A binder for this site on a winged helix DNA-binding domain-containing protein from an Acidobacteriota bacterium had to cover a largely helical surface where hydrophobic side chains lay among charged ones. Covering the greasy parts meant shielding nearby charges from water, so those charges needed partners of their own.

The target sequence was: MLIVLQTGSGLFVDFDRHLTSSARLSIVAALVNNDRLSFTELKARTGLADGNLHIQTKKLEEHGYLIKTKAPRGGRSVTFFHLSTEGLGAFELHIRKLQRILDARVTLPMPVSRVEYQDASRVW

The starting nanobody was: EVKLVESGGGLVQPGGSLRLSCAASGSTRPFFIMGWYRQTPGKQRDLVADILLLGEADYGDSVKGRFTISRDNTKNTVYLQMNSLKPEDTAVYYCYGYDRSGSKYWGQGTQVTVSS

In silico complex, binder last:
């Protein structure tokens, strides 16, 4: 997703599309401060419905941002979710991009098409 | 209480070097982002450099190639090596950081003066 961030000429910010979903961003944010979370713990922290959480964790794993491991808990094998190094790095970059938009005091840009482009001006 | 404490500013001749340091005290985990902004009188703060927890650095255009940012996560400290200093680098340099919860912190600022 591209955003115009400068007056007149525009500055484009290319967001990681895997992190522009509120569901996937919530999952990653929950894991950033917790070394591991079970499915139940992740559901509680994100508020996602079971089916959506299954789909989104699968997408994150397929992209290489999320790792699953199994470990015993209470005599049962439990699946735990972790951020990979790539997932943590992608989240850090995502946060930096957002902070740069804010710190640039975005000037309202020229009107733009929605498809691959979002409007922002007076950035950075 | 979380605090950012800067050091290393001063007066230097053009072409000289300085090394700034900024330590984050009162935090049990390394900050997500640490870095430096600078400000000259009457102007907005400009990004000098920042560095992510995993070590990815970014620089303002005017300092790229001359300044190097680094961090030591065991000391929760960020460093700015400033080489080939120019009079236009004269400014108050502010350490800043974002902790793991997203709270933003600023240092008190340290003056860097480049003058012949």
């Amino acid at each position: 997703m591209l955003i115009v961030l400068q007056t007149g000429s525009g500055l484009f910010v290319d967001f990681d599309r895997h992190l522009t979903s509120s569901a996937r961003l919530s999952i990653v944010a929950a894991l950033v401060n917790n070394d591991r979370l079970s499915f139940t713990e992740l559901k509680a922290r994100t508020g996602l419905a079971d089916g959506n959480l299954h789909i989104q964790t699968k997408k994150l794993e397929e992209h290489g941002y999320l790792i699953k491991t199994k470990a015993p808990r209470g005599g049962r094998s439990v699946t735990f979710f972790h951020l990979s190094t790539e997932g943590l790095g992608a989240f850090e970059l995502h946060i930096r991009k957002l902070q740069r938009i804010l710190d640039a005091r975005v000037t309202l840009p020229m009107p733009v098409s929605r498809v691959e482009y979002q409007d922002a001006s007076r950035v950075w | 209480e979380v605090k950012l404490v800067e050091s290393g500013g001063g007066l230097v001749q053009p072409g000289g070097s300085l090394r700034l340091s900024c330590a984050a005290s009162g935090s049990t985990r390394p900050f997500f982002i640490m870095g430096w902004y600078r400000q000259t009188p009457g102007k907005q703060r400009d990004l000098v450099a920042d560095i992510l927890l995993l070590g990815e650095a970014d620089y303002g255009d005017s300092v790229k190639g001359r300044f190097t940012i680094s961090r030591d996560n065991t000391k929760n400290t960020v460093y700015l090596q400033m080489n080939s200093l120019k009079p236009e680098d004269t400014a108050v340099y502010y350490c800043y950081g974002y902790d793991r919860s997203g709270s933003k912190y600023w240092g008190q600022g340290t003056q860097v003066t480049v003058s012949s």

Numbering runs sequentially along each chain, without an antibody scheme. All structures and mutational effects came from computation, and none was measured experimentally. Mutations always refer to the nanobody, and each variant was compared with the baseline, the best design up to that point.

Arg29Ala/Leu52Phe/Asp58Thr was far less likely to bind, by the model. In CDR1, Arg29 had hydrogen-bonded to the backbone of target Asn33. In CDR2, Leu52 had rested on target Glu92, Leu93 and Arg96, and Asp58 had formed a salt bridge with target Arg100. The variant could not be placed reliably, and lost polar contacts or added bulk might each have been responsible.

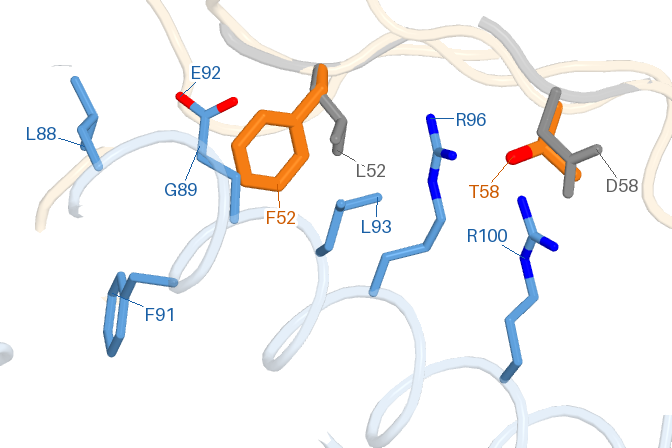
Leu52Phe and Asp58Thr overlaid on the earlier pose near target Glu92, Leu93, Arg96 and Arg100, with old side chains gray, new ones orange and target residues blue. In every panel, a dashed line is a polar contact in that particular model; some don't hold up in repeat predictions, and the text doesn't count them.

Ser103Asn, in CDR3, left predicted binding essentially unchanged. Neither side chain held a steady contact with the target, and the starting design remained the baseline.

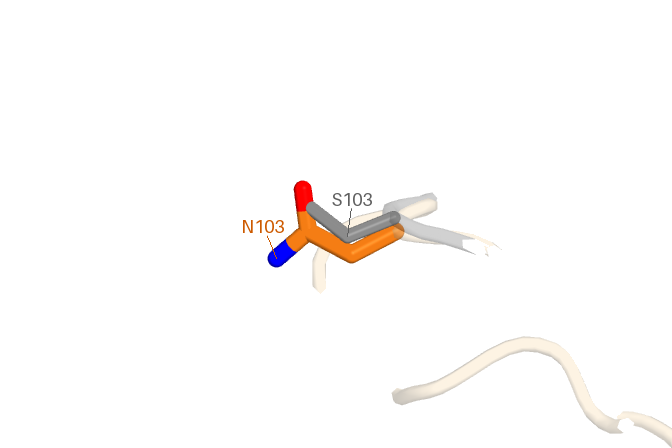
Ser103Asn, with no target residue close enough to be drawn.

Tyr98Phe, also in CDR3, was about neutral in the model and was not kept. The tyrosine had lain against target Gln99, whereas the phenylalanine lay against target Ile95. Nanobody Tyr96 took up packing on Gln99, and nanobody Glu56 gained a salt bridge to target Arg96. The hydroxyl seemed dispensable.

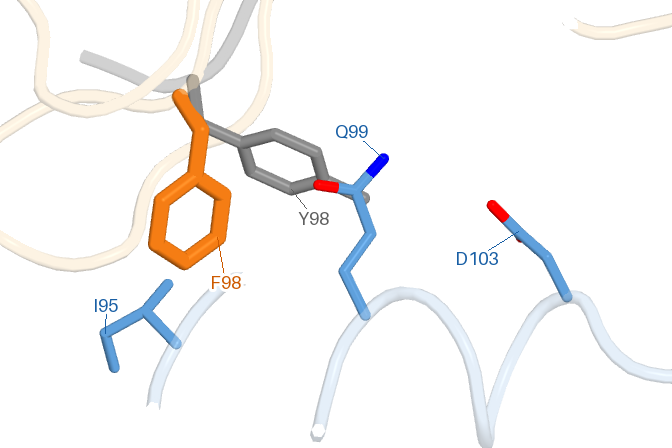
Tyr98Phe with target Ile95, Gln99 and Asp103.

Phe32Leu/Tyr98Trp/Arg100Pro gave a predicted gain and became the baseline. In CDR1, Leu32 kept the phenylalanine's contacts with target Val32 and Phe91. Trp98 covered target Ile95 and Val123 and hydrogen-bonded to target Gln99, a combination suited to a broad ring with an NH donor. In CDR3, Pro100 only grazed target Val32 and Asn33, giving up the arginine's hydrogen bonds to both. Elsewhere, nanobody Arg29 bonded to the target Val32 backbone and framework Tyr37 to Gln99, while nanobody Lys104 lost its salt bridge to target Asp103. The tryptophan was a plausible contributor, but it was not isolated.

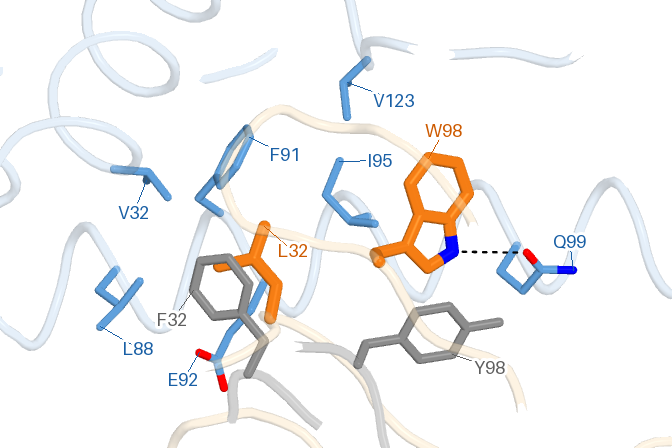
Phe32Leu and Tyr98Trp with target Val32, Phe91, Ile95, Gln99 and Val123.

Trp98Leu/Ser101Asn/Lys104Ile, all in CDR3, brought a large predicted loss. Trp98 and Lys104 had both hydrogen-bonded to target Gln99, which their aliphatic replacements could not do, while Ser101 had only brushed target Asn33. No dependable complex emerged to show which change mattered.

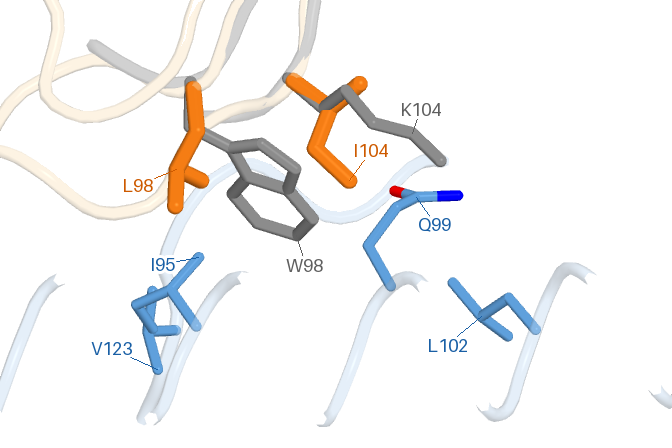
Trp98Leu and Lys104Ile overlaid on the earlier pose near target Ile95, Gln99, Leu102 and Val123.

With Leu52Arg/Ala57Gln/Pro100Leu, the model rated binding much less likely and found no convincing pose. Ala57, in CDR2, had made only marginal contact with target Arg96, as had Pro100 with target Val32 and Asn33. Leu52 had packed against target Glu92 and Arg96, so I suspected that a long cation fitted poorly beside that arginine.

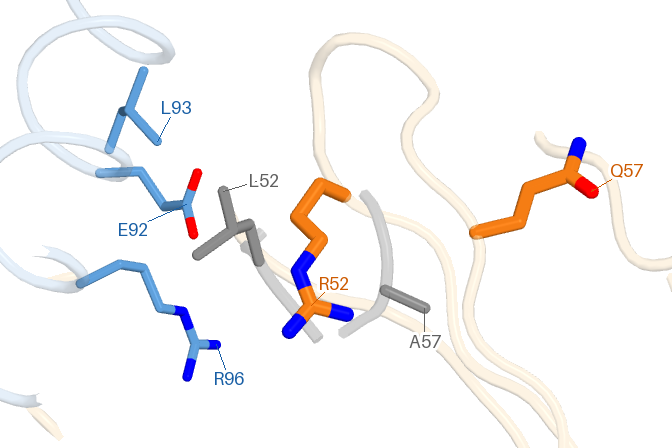
Leu52Arg and Ala57Gln with target Glu92, Leu93 and Arg96.

Ser103Asn, now made on the Trp98 baseline, produced a large predicted loss. The serine had no persistent target contact, yet the variant had no reliable pose. The contacts did not explain why a previously neutral mutation behaved so differently here.

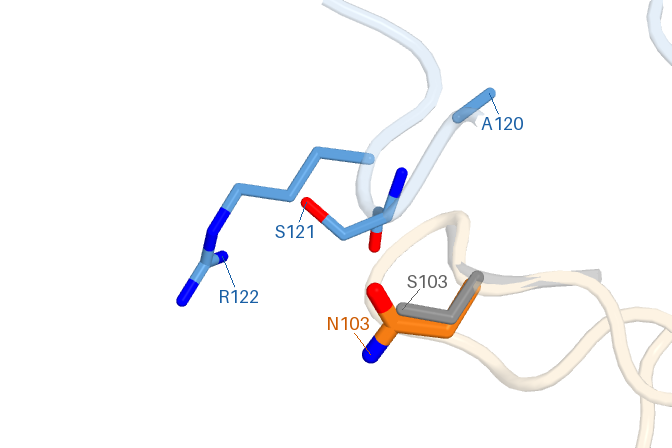
Ser103Asn overlaid on the earlier pose near target Ala120, Ser121 and Arg122.

Trp98Met was about as likely to bind as the baseline, by the model, and was not adopted. Methionine kept the packing on target Ile95 but lost target Val123 and the hydrogen bond to target Gln99. Nanobody Tyr96 bonded to Gln99 instead, while nanobody Arg29, Leu32 and Tyr37 each lost a contact. A flexible hydrophobic side chain apparently could stand in for the ring.

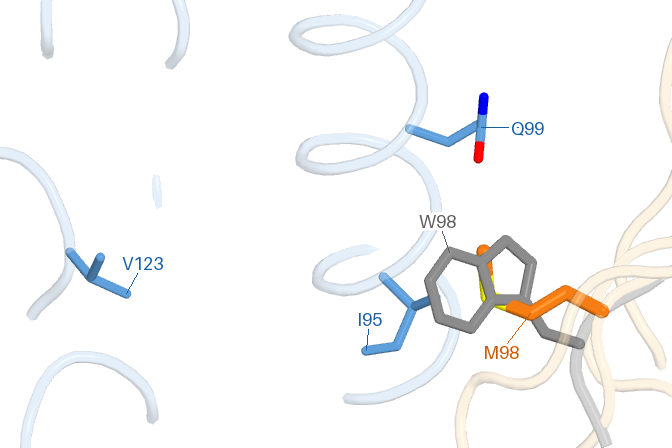
Trp98Met with target Ile95, Gln99 and Val123.

Pro100Arg/Ser101Asn/Ser103Asn yielded a predicted gain, and all three CDR3 mutations were carried forward. The restored Arg100 hydrogen-bonded to the backbone of target Val32, as nanobody Arg29 ceased to do so. Asn101 bonded to target Asn33, which the serine had merely skimmed, and Asn103 had no steady partner. Framework Gln44 lost its packing on target Val106. Turning glancing contacts into hydrogen bonds may have helped, though no single mutation could be credited.

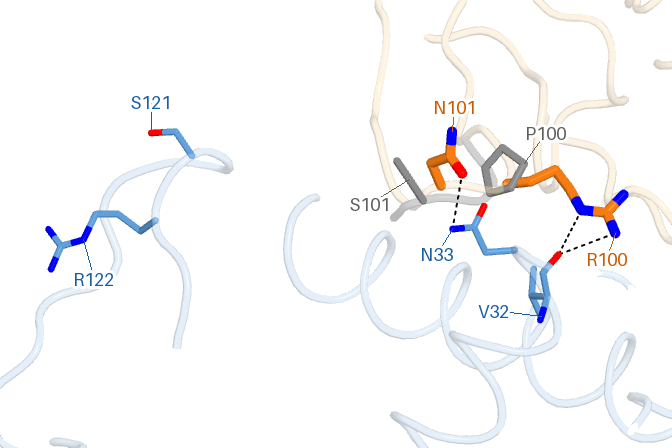
Pro100Arg and Ser101Asn with target Val32, Asn33, Ser121 and Arg122.

Ala57Thr made the nanobody more likely to bind, by the model, and joined the baseline. Both residues sat just within reach of target Arg96, so the contacts offered no explanation. The branched threonine might have steadied CDR2.

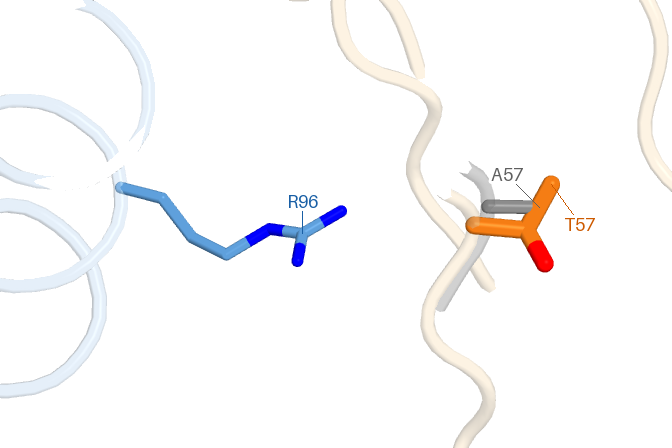
Ala57Thr with target Arg96.

For Leu54Thr/Trp98Leu/Lys104Ile, the result was a large predicted loss. In CDR2, Thr54 kept the backbone hydrogen bond to target Glu92 and added another, but lost the leucine's packing on that residue and on target Leu88. Leu98 still touched target Ile95, while Ile104 had no stable contact. Both positions lost their hydrogen bonds to target Gln99, and a new one from nanobody Tyr96 apparently did not compensate.

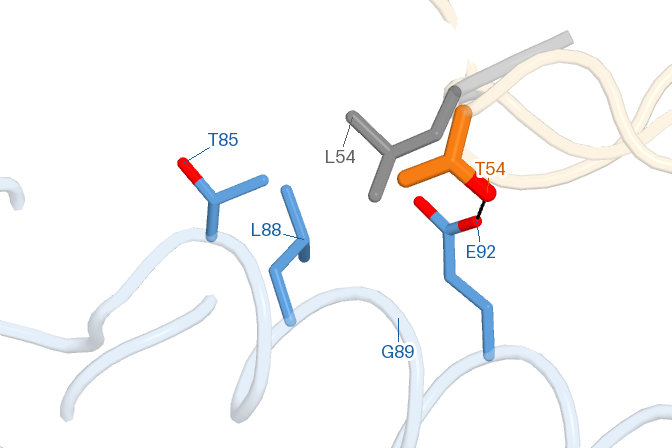
Leu54Thr with target Thr85, Leu88, Gly89 and Glu92.

Leu52Phe alone left the nanobody far less likely to bind in the model. The leucine had fitted against target Glu92 and Arg96, and with phenylalanine no trustworthy pose remained. The rigid ring was probably too bulky, which could also have accounted for the first variant's result.

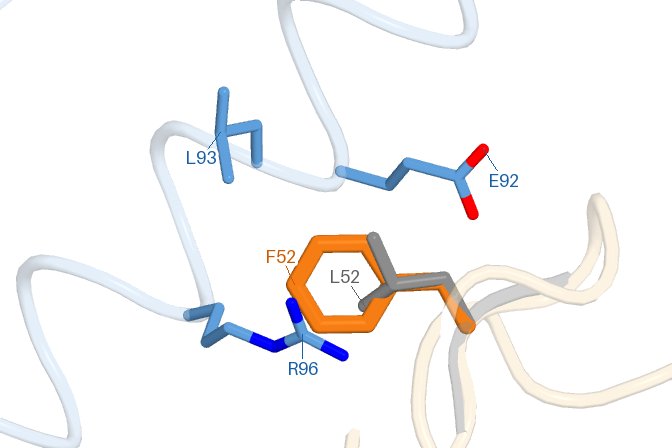
Leu52Phe overlaid on the earlier pose near target Glu92, Leu93 and Arg96.

Lys104Gln made no appreciable difference to predicted binding, so lysine stayed. Glutamine preserved the hydrogen bond to target Gln99, suggesting that this contact did not require a positive charge.

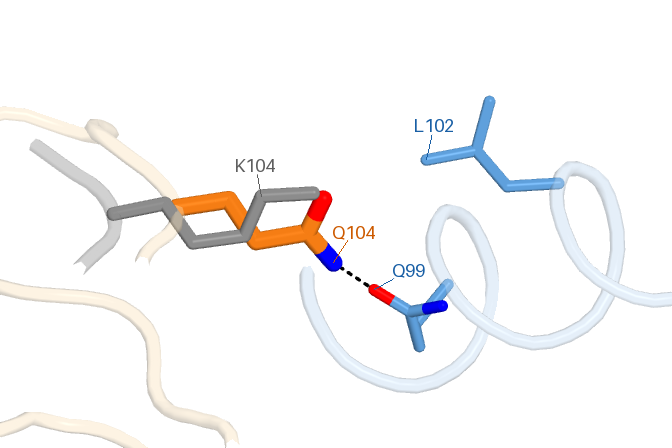
Lys104Gln with target Gln99 and Leu102.

Leu54Thr by itself gave a predicted loss. Threonine retained the backbone bond and packing with target Glu92 and added a hydrogen bond to it, but contact with target Leu88 vanished and the pose shifted. Hydrophobic reach seemed worth more here than an extra polar bond.

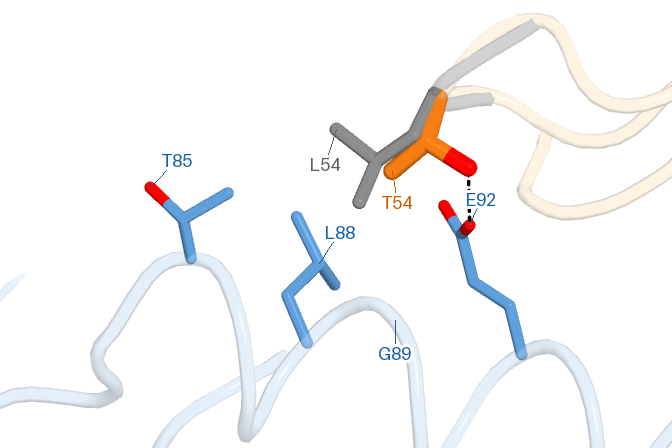
Leu54Thr with target Thr85, Leu88, Gly89 and Glu92.

The model judged Leu53Tyr/Leu54Ser/Tyr96Gln much less likely to bind. In CDR2, Tyr53 preserved the leucine's packing on target Leu88 and its backbone bond to target Glu92. Ser54 gained a hydrogen bond to Glu92 but stopped packing on either residue. In CDR3, Gln96 replaced ring packing on target Gln99 with a hydrogen bond, while nanobody Trp98 lost its own bond there. Nanobody Leu32 also slid from target Val32 toward Glu92. The serine echoed the threonine result, although the other mutations could have contributed.

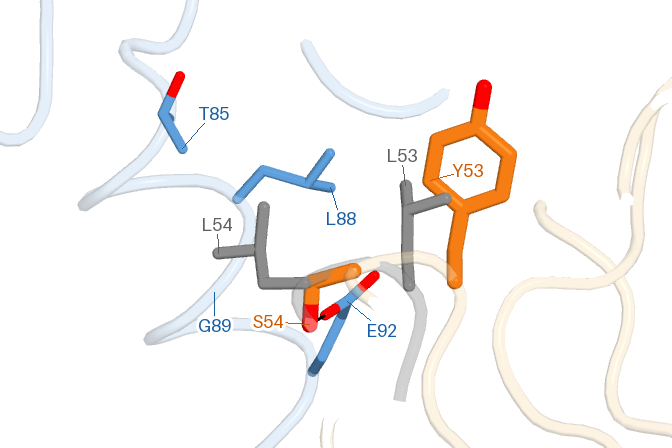
Leu54Ser and Leu53Tyr with target Thr85, Leu88, Gly89 and Glu92.

A large predicted loss followed Leu32Phe/Thr57Ala/Asn101Leu, which had no credible pose. Leu32 had packed on target Val32 and Phe91, and Thr57 had lightly touched target Arg96. The variant undid the favorable threonine substitution and removed the amide of Asn101, which had bonded to target Asn33. Phenylalanine had been accommodated in the starting design, so its size alone was a doubtful explanation.

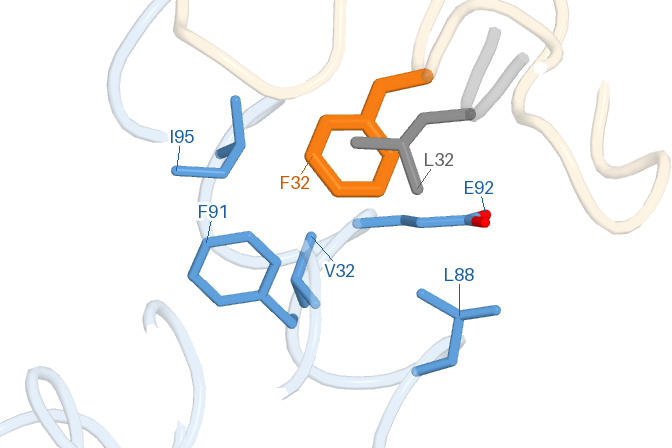
Leu32Phe with target Val32, Leu88, Phe91, Glu92 and Ile95.

Leu32Pro/Asp50Gly/Glu56Asp was also far less likely to bind, by the model, and could not be positioned with confidence. In CDR2, glycine removed the carboxylate that had bridged target Arg96 and Arg100, while aspartate shortened a residue whose backbone had bonded to that Arg96. Proline might also have distorted CDR1 where Leu32 had met target Val32 and Phe91. These effects could not be separated.

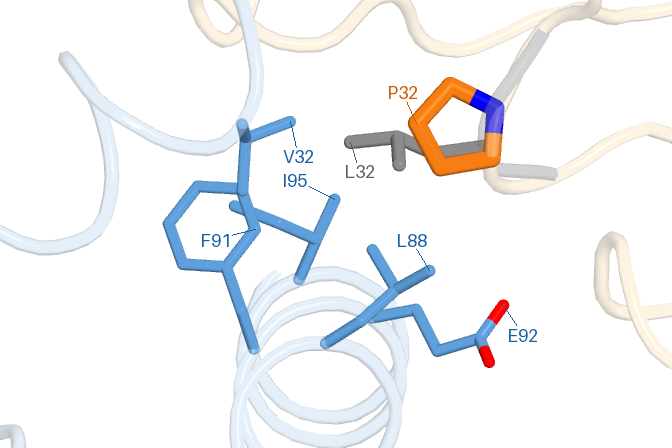
Leu32Pro overlaid on the earlier pose near target Val32, Leu88, Phe91, Glu92 and Ile95.

Glu56Pro delivered a predicted gain and was kept. The backbone hydrogen bond to target Arg96 survived, as a bond through the carbonyl could, and framework Gln44 gained one to target Arg105. Proline may have stiffened CDR2 in a suitable conformation.

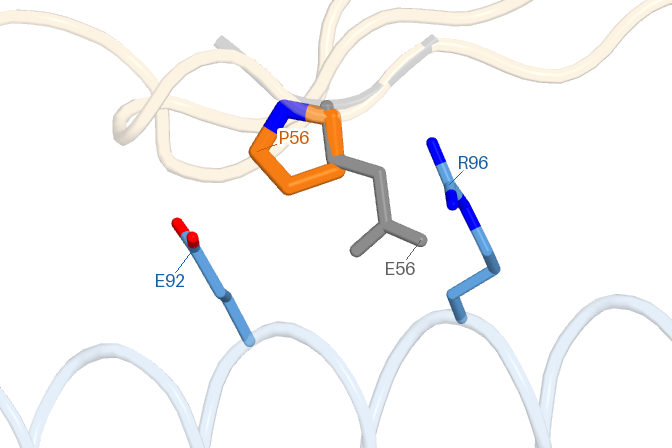
Glu56Pro with target Glu92 and Arg96, the earlier binder overlaid on the new pose.

That variant was the best overall, with a confidently modelled interface and a large predicted gain over the start. It carried Phe32Leu/Glu56Pro/Ala57Thr/Tyr98Trp/Ser101Asn/Ser103Asn, and its CDR3 also formed hydrogen bonds with target Ala120, Arg122 and Val123.

Its sequence was: EVKLVESGGGLVQPGGSLRLSCAASGSTRPFLIMGWYRQTPGKQRDLVADILLLGPTDYGDSVKGRFTISRDNTKNTVYLQMNSLKPEDTAVYYCYGWDRNGNKYWGQGTQVTVSS

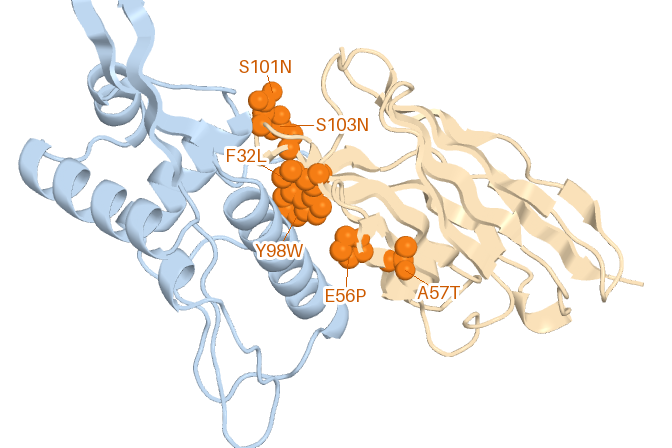
The whole final complex, with the target pale blue, the binder pale orange and side chains that differ from the start as orange spheres.

The predictions favored a binder that gripped the helical stretch from target Leu88 to Asp103 with both packing and polar contacts. On the nanobody, that meant leucine at 52 against target Glu92 and Arg96, leucine at 54 reaching target Leu88, and a hydrophobic residue at 32 over target Val32 and Phe91. Position 98 suited an aromatic residue or methionine against target Ile95. Nanobody Asp50 and Asp58 paired with the target's arginines, though neither was tested alone, and Pro56 and Thr57 were preferred between them. In CDR3, the favored designs offered hydrogen bonds from 100 and 101 to target loops and the Val32 backbone, and from 104 to target Gln99. The changes to avoid were bulk at 52, small polar residues at 54 and, less certainly, aliphatic replacements at 98 and 104 together.